User: The target is an ABC transporter from Burkholderia, possibly just one domain of it.

Target: MPLAEHIDEVLGEREGHRAPRERFELELEDHLDPRSADQALRGVIDWGRYAGLLDYDDHTRTFGR

Starting nanobody: QVQLVESGGGSVQAGGSLRLSCAASGSISDYDVLAWFRQAPGKGREGVAVIIYIILYRDAVKGRFTISQDNAKNTLYLQMNSLKPEDTAMYYCAAQRLSDYYNSGGRIEEIPYWGQGTQVTVSS

Predicted starting complex, target first:
Amino acid sequence: MPLAEHIDEVLGEREGHRAPRERFELELEDHLDPRSADQALRGVIDWGRYAGLLDYDDHTRTFGR
Amino acid sequence: QVQLVESGGGSVQAGGSLRLSCAASGSISDYDVLAWFRQAPGKGREGVAVIIYIILYRDAVKGRFTISQDNAKNTLYLQMNSLKPEDTAMYYCAAQRLSDYYNSGGRIEEIPYWGQGTQVTVSS
Repeated sequence: MPLAEHIDEVLGEREGHRAPRERFELELEDHLDPRSADQALRGVIDWGRYAGLLDYDDHTRTFGR
Repeated sequence: QVQLVESGGGSVQAGGSLRLSCAASGSISDYDVLAWFRQAPGKGREGVAVIIYIILYRDAVKGRFTISQDNAKNTLYLQMNSLKPEDTAMYYCAAQRLSDYYNSGGRIEEIPYWGQGTQVTVSS
């Protein structure tokens, strides 16, 4: 299962359509070293917000839509 | 640097399908971000689908559009099914290396490589 569908799937299943950043960091770290996983996730956040495809609250470190 | 050229746009009736192509002048496997954006007249540019380790879709196109890449052909695709009049827009592809993004200070709007766009018009 692609990771992109996983984030969207988790958000669709959760009440309020939100999930903490750490939920996905651990999954990326199964495939990438921690620095690469962090960079990947930051890229997802930045591009997702720029493209208008997801929301991320920097204060609470939580994905939403 | 990469140059991107979109093609495959056109006019189609609602319910129809189109496949957009974005040909790259270099290896697209070197890029961490590959994306399709669209812009309707009088509106801002909005994301449609993005590959960045994961694939993100705009809710309005989920289940109807599929982004994919063929690294051997250096081409990004957008398969658009069940097209609606509200999908009418100029479609652009974009590419980015995250290392270039972070080395430039993280100003996303200044970094992406963009194509010239291909028009998609969906009539009811």

What is the site like?

Advisor: It spans helices and loops. Target W47 and Y50 meet the nanobody's framework and CDR3, while target L3, I7, V44 and L53 meet CDR2. All structures and binding outcomes here are computed, not measured. Numbering is sequential along each chain, not by an antibody scheme.

User: Binder V33 rests on target W47, and binder Y53 on target A40. What do V33->D and Y53->V do?

Advisor: They are expected to reduce affinity, and no reliable pose emerges. Burying a charge beside tryptophan may be costly, as may losing the tyrosine ring.

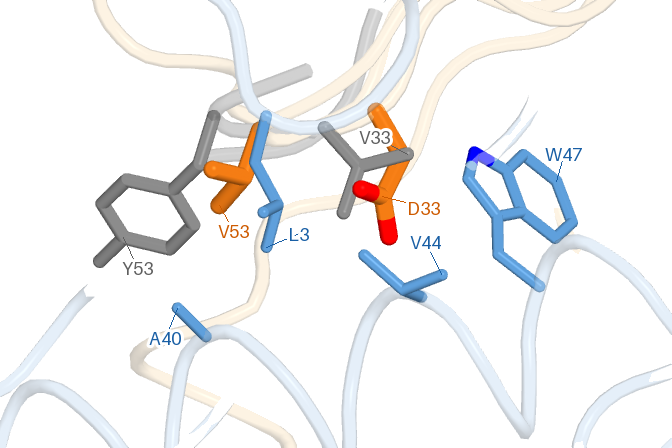
V33->D and Y53->V, old side chains gray and new orange, with target A40 and W47 in blue. Here and below, any dashes link polar atoms that lie close in one sampled model; the text follows the consensus of the predictions, so the two can differ.

User: In CDR3, Q96 touches target W47, while Y102 touches target Q39 and hydrogen-bonds to the target's G43 backbone. What about Q96->M with Y102->T?

Advisor: Predicted affinity decreases. Without a dependable pose, neither change can be singled out.

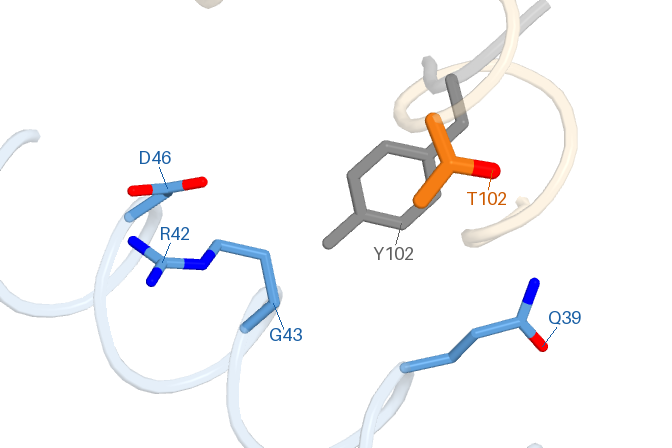
Y102->T near target Q39 and G43.

User: Binder Y101 lies against target D46 and hydrogen-bonds to it. And Y101->T?

Advisor: Predicted affinity is about the same, so the start is retained. Threonine makes no lasting contact, suggesting this hydrogen bond adds little.

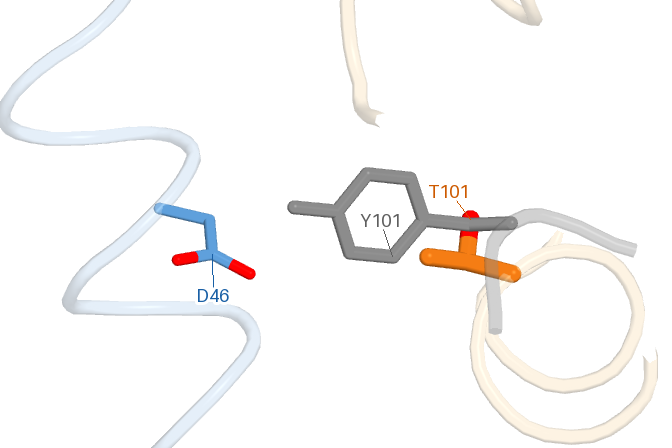
Y101->T beside target D46.

User: Binder D59 grazes target R65, and binder I108 contacts target D46, W47 and Y50. How do D59->R and I108->H fare?

Advisor: They come out level in the prediction and are not kept. Arginine finds no steady partner, histidine keeps only target Y50, and binder P112 leaves target W47. The contacts don't explain why this is tolerated.

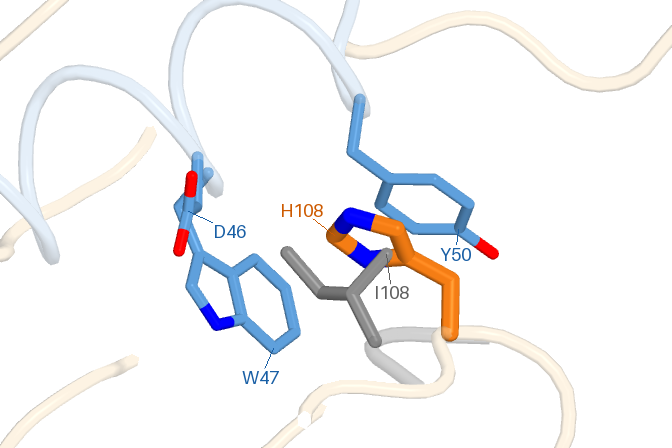
I108->H with target D46, W47 and Y50.

User: Binder V50 and R58 touch target L53, the arginine also bonding to the target's A51 backbone, and binder Y53 meets target A40. What of V50->F, Y53->W and R58->I?

Advisor: This step comes out far behind in the prediction, with no trustworthy pose. Larger rings may crowd the interface, and isoleucine cannot make arginine's side-chain hydrogen bonds.

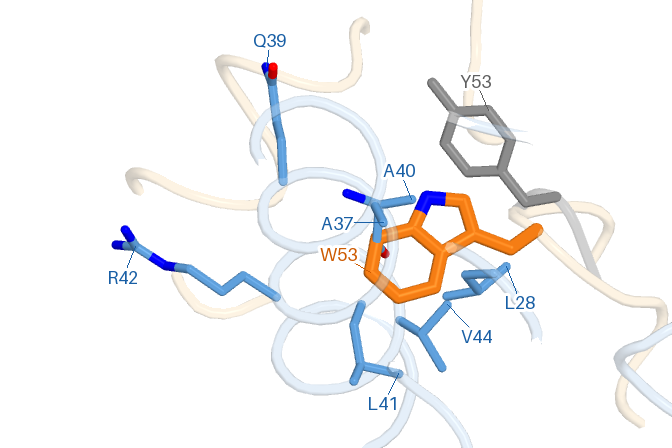
Y53->W laid onto the earlier pose, near target L28, A40 and V44.

User: Binder V33 sits on target W47, which binder A35 just brushes. What about V33->M with A35->E?

Advisor: They are predicted to destabilize the complex greatly. The pose is uncertain, but extra bulk and charge probably fit poorly against the tryptophan.

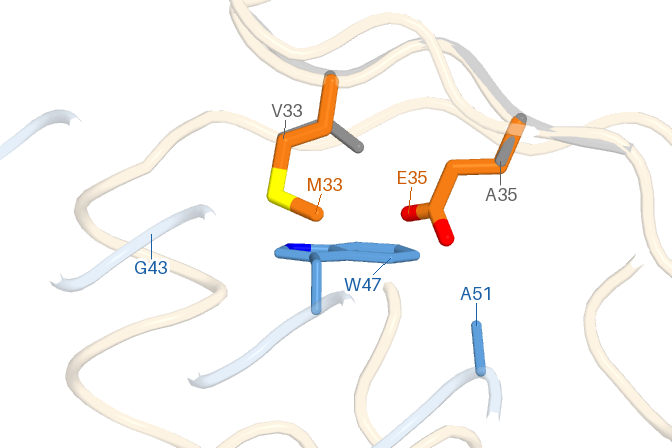
V33->M and A35->E laid onto the earlier pose, around target W47.

User: In CDR2, I54 touches target L3, A4, I7 and V44. What does I54->F do?

Advisor: It is expected to enhance affinity, giving the best design so far. The ring keeps target L3, I7 and V44 and reaches F24, E27 and L28, probably filling a mostly hydrophobic pocket better. Binder Y53 gains a backbone hydrogen bond with target L3 and contact with target L28, and binder I55 meets target H6.

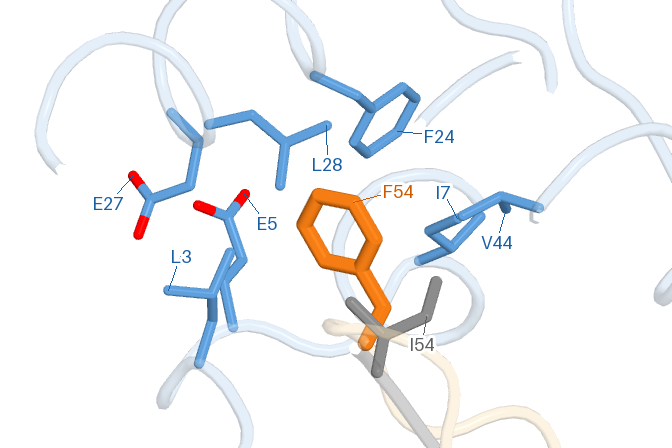
I54->F among target L3, I7, F24, L28 and V44.

User: Binder Y53 now rests on target L28 and A40, and binder L56 on target I7, L53 and L54. And Y53->F with L56->I?

Advisor: Predicted affinity increases, and both carry forward. Their partners stay the same, but binder I55 gains backbone hydrogen bonds with target E5 and I7, and binder Y57 meets target D8. Together they may settle CDR2 alongside the target's backbone.

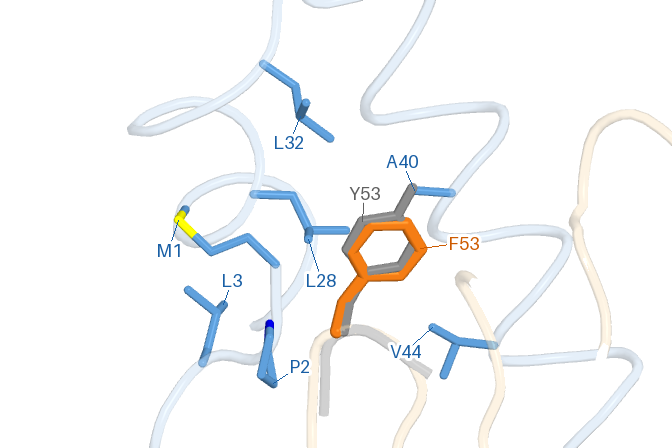
Y53->F with target L3, L28 and A40.

User: Besides those backbone bonds, binder I55 touches target H6. What about I55->M?

Advisor: The prediction hardly moves, so isoleucine stays. Methionine keeps the same contacts, suggesting this position works mainly through its backbone.

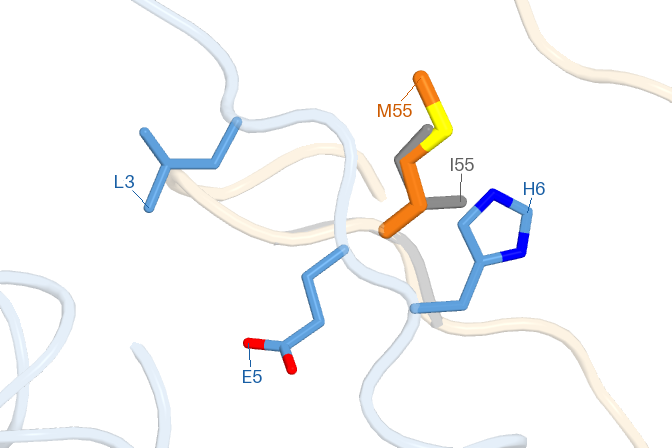
I55->M beside target E5 and H6.

User: Binder Y102 now touches target Q39 and bonds to its backbone, while binder P112 lies on target W47. How do Y102->P and P112->V fare?

Advisor: They come out ahead in the prediction and join the best design so far. Both keep their partners, though the hydrogen bond goes and binder L98 leaves target G43. Valine might fit the tryptophan better, but the contacts show no clear cause.

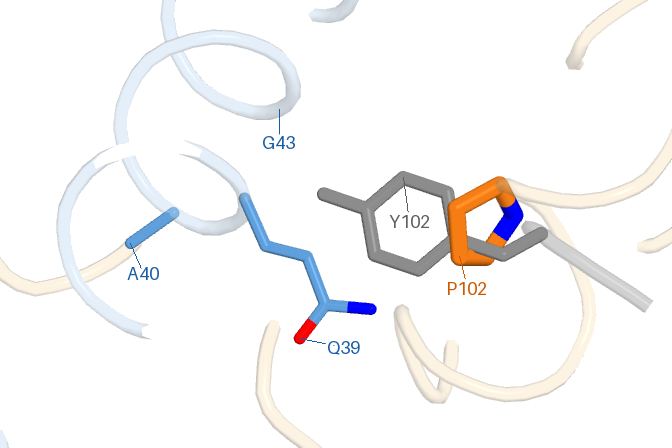
Y102->P near target Q39 and G43.

User: Binder F53 contacts target M1, L28 and A40, and binder Y57 makes backbone hydrogen bonds to target D8 and R65. What of F53->L with Y57->R?

Advisor: Predicted affinity decreases sharply. Leucine keeps target L28 and the backbone bond to target L3, but loses M1 and A40. Arginine forms salt bridges with target D8 and E9, while binder K62 loses its bridge to target D8. The new charge pairs apparently cannot offset the losses.

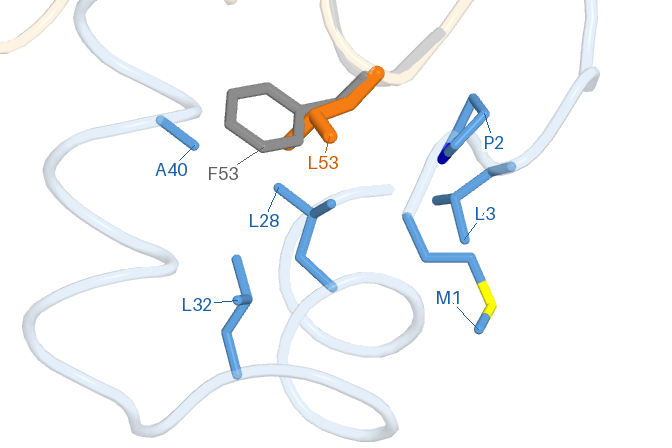
F53->L with target M1, L28 and A40.

User: Binder F54 occupies the pocket at target F24 and L28, and binder P102 touches target Q39. And F54->I with P102->F?

Advisor: The pair is expected to reduce affinity greatly. Binder F102 adds target R42, but isoleucine falls short of target F24 and L28, and binder I55 loses its bond to target E5. Given the earlier single change at 54, an underfilled pocket is the likelier cause.

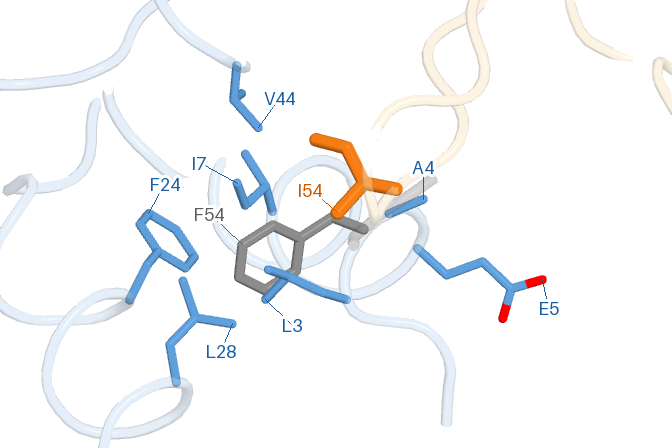
F54->I among target L3, I7, F24 and L28.

User: Binder A35 only skims target W47. What does A35->V do?

Advisor: It is predicted to destabilize the complex. Valine gains no real contact, and binder Q96 loses a hydrogen bond it now makes to target W47, perhaps displaced by the added bulk.

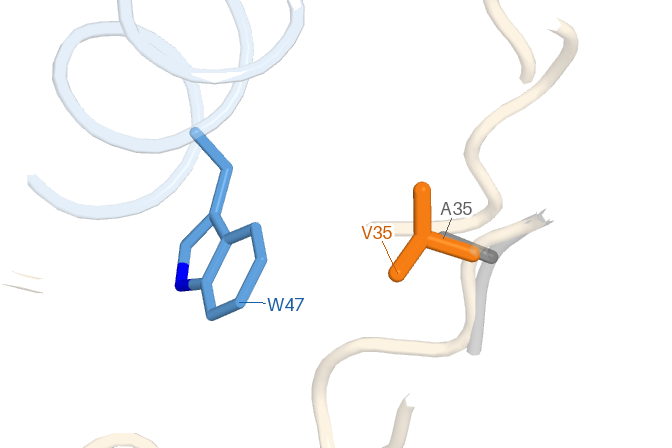
A35->V beside target W47.

User: Binder V33 and Q96 both contact target W47, and binder I55 lies on target H6. What about V33->P, I55->L and Q96->H?

Advisor: They fall far behind in the prediction. Leucine preserves its contacts, and proline and histidine still touch target W47, but the hydrogen bond to it disappears. That loss, or backbone strain from proline, could be responsible.

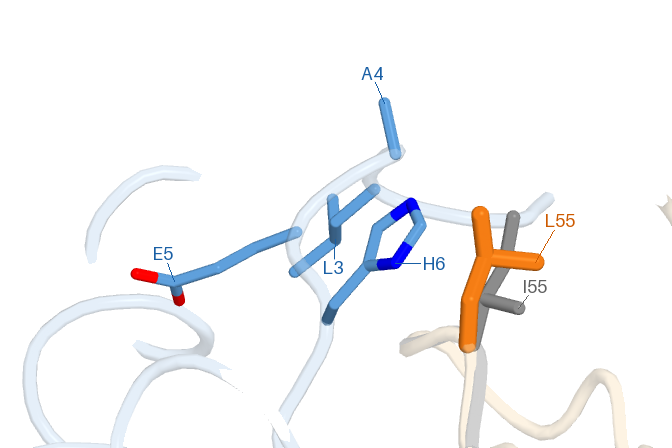
I55->L near target E5 and H6.

User: Binder Y31 has no steady partner, binder Y57 bonds to target D8 and R65, and binder P102 touches target Q39. How about Y31->W, Y57->E and P102->F?

Advisor: Together they are predicted to stabilize the complex, making the best design so far. Tryptophan has no steady partner either. Glutamate touches target H6 and keeps the backbone bond to target D8, despite like charges on target D8 and E9, while binder K62 loses its salt bridge. Phenylalanine spans target Q39 and R42, and binder L98 regains target G43. Added packing may outweigh the repulsion, but no change can be credited alone.

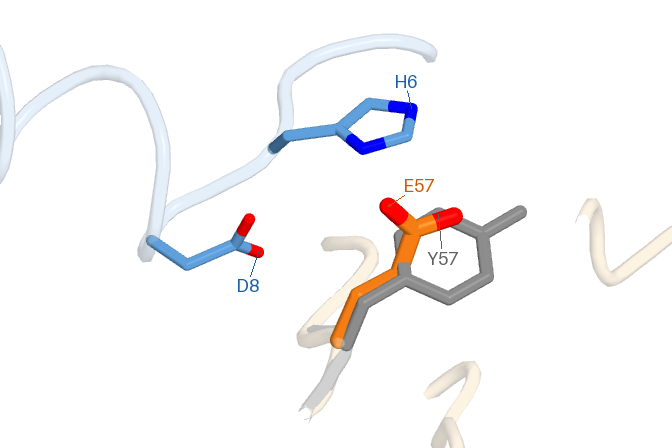
Y57->E with target H6 and D8.

User: Binder I56 contacts target I7, L53 and L54, and binder E57 target H6 and D8. What do I56->L and E57->Y do?

Advisor: Predicted affinity decreases steeply. Leucine keeps the same partners, but tyrosine loses target H6, and binder W114 leaves target Y50. These modest shifts don't fully explain the drop.

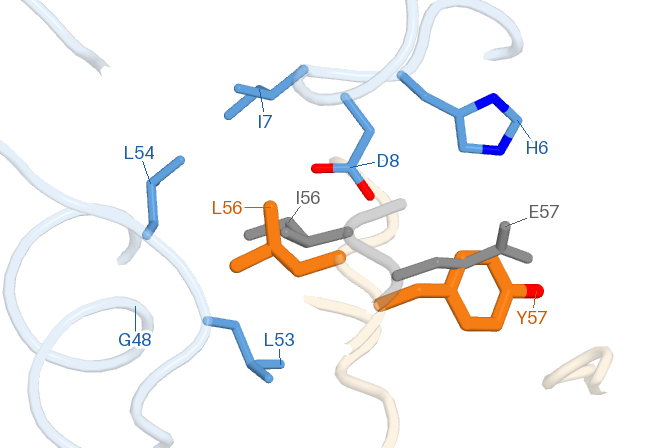
I56->L and E57->Y near target H6, I7, D8 and L53.

User: Binder F54 sits in its pocket, and binder Q96 bonds to target W47. And F54->D with Q96->L?

Advisor: A large reduction in affinity is expected, and no credible pose is found. Aspartate would probably bury a charge among hydrophobic residues, and leucine cannot replace glutamine's hydrogen bond.

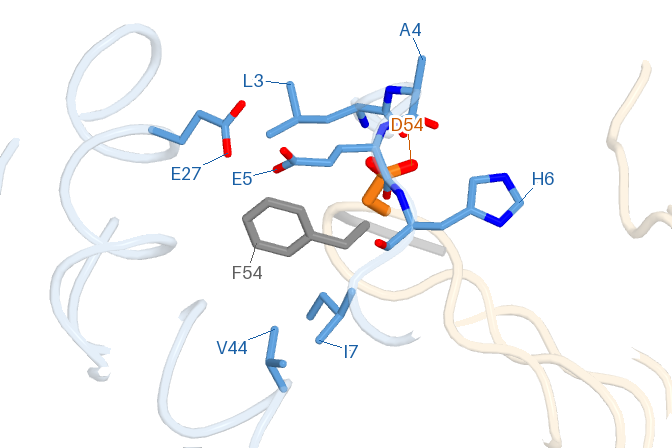
F54->D laid onto the earlier pose, among target L3, I7 and V44.

User: Binder F54, I56 and E57 touch target F24, I7 and H6 respectively, among others. What of F54->I, I56->L and E57->Y?

Advisor: This step is predicted to destabilize the complex severely. Isoleucine misses target F24, L28 and V44, leucine loses target I7, and tyrosine merely grazes target L53. The backbone bond to target E5 also goes, suggesting CDR2 loosens as a whole.

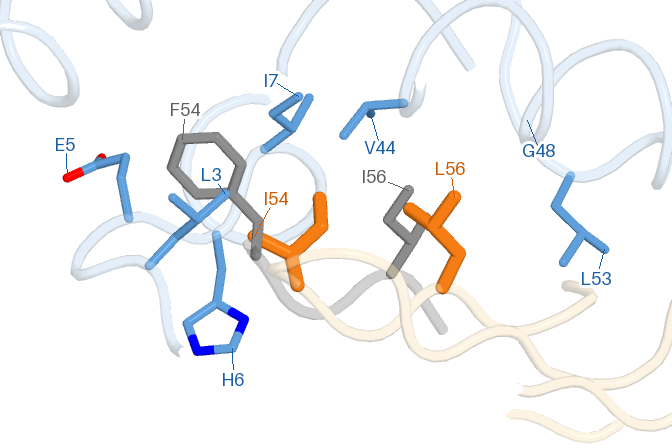
F54->I and I56->L with target L3, H6, I7 and L53.

User: Which design is best overall?

Advisor: The one carrying Y31->W, Y53->F, I54->F, L56->I, Y57->E, Y102->F and P112->V. It comes out far ahead of the start in the prediction, with a confidently modelled interface.

Final nanobody: QVQLVESGGGSVQAGGSLRLSCAASGSISDWDVLAWFRQAPGKGREGVAVIIFFIIERDAVKGRFTISQDNAKNTLYLQMNSLKPEDTAMYYCAAQRLSDYFNSGGRIEEIVYWGQGTQVTVSS

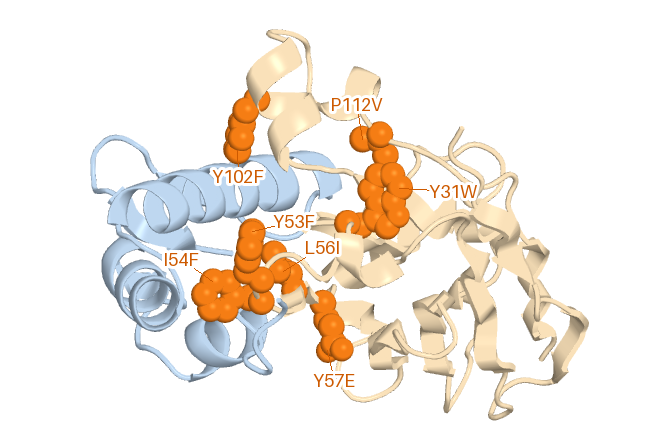
The final complex, target pale blue and binder pale orange, with side chains that differ from the start as orange spheres.

User: What does this target want from a binder?

Advisor: The predictions favor a hydrophobic CDR2 whose backbone pairs with target L3, E5 and I7. The clearest preference is phenylalanine at binder position 54, reaching target F24 and L28. Binder F53, I56 and E57 are favored around it, as are F102 against target Q39 and R42 and V112 against target W47, though only as parts of combined changes. Binder position 55 tolerates methionine, and 101 threonine.

Around target W47 and Y50, the predictions favor keeping the binder's compact V33 and A35, hydrogen-bonding Q96, and aromatic F37 and W114, the last two never varied. They argue against charge or bulk at binder positions 33 and 35, against giving up the rings at 53 and 54, and against trading close packing for salt bridges.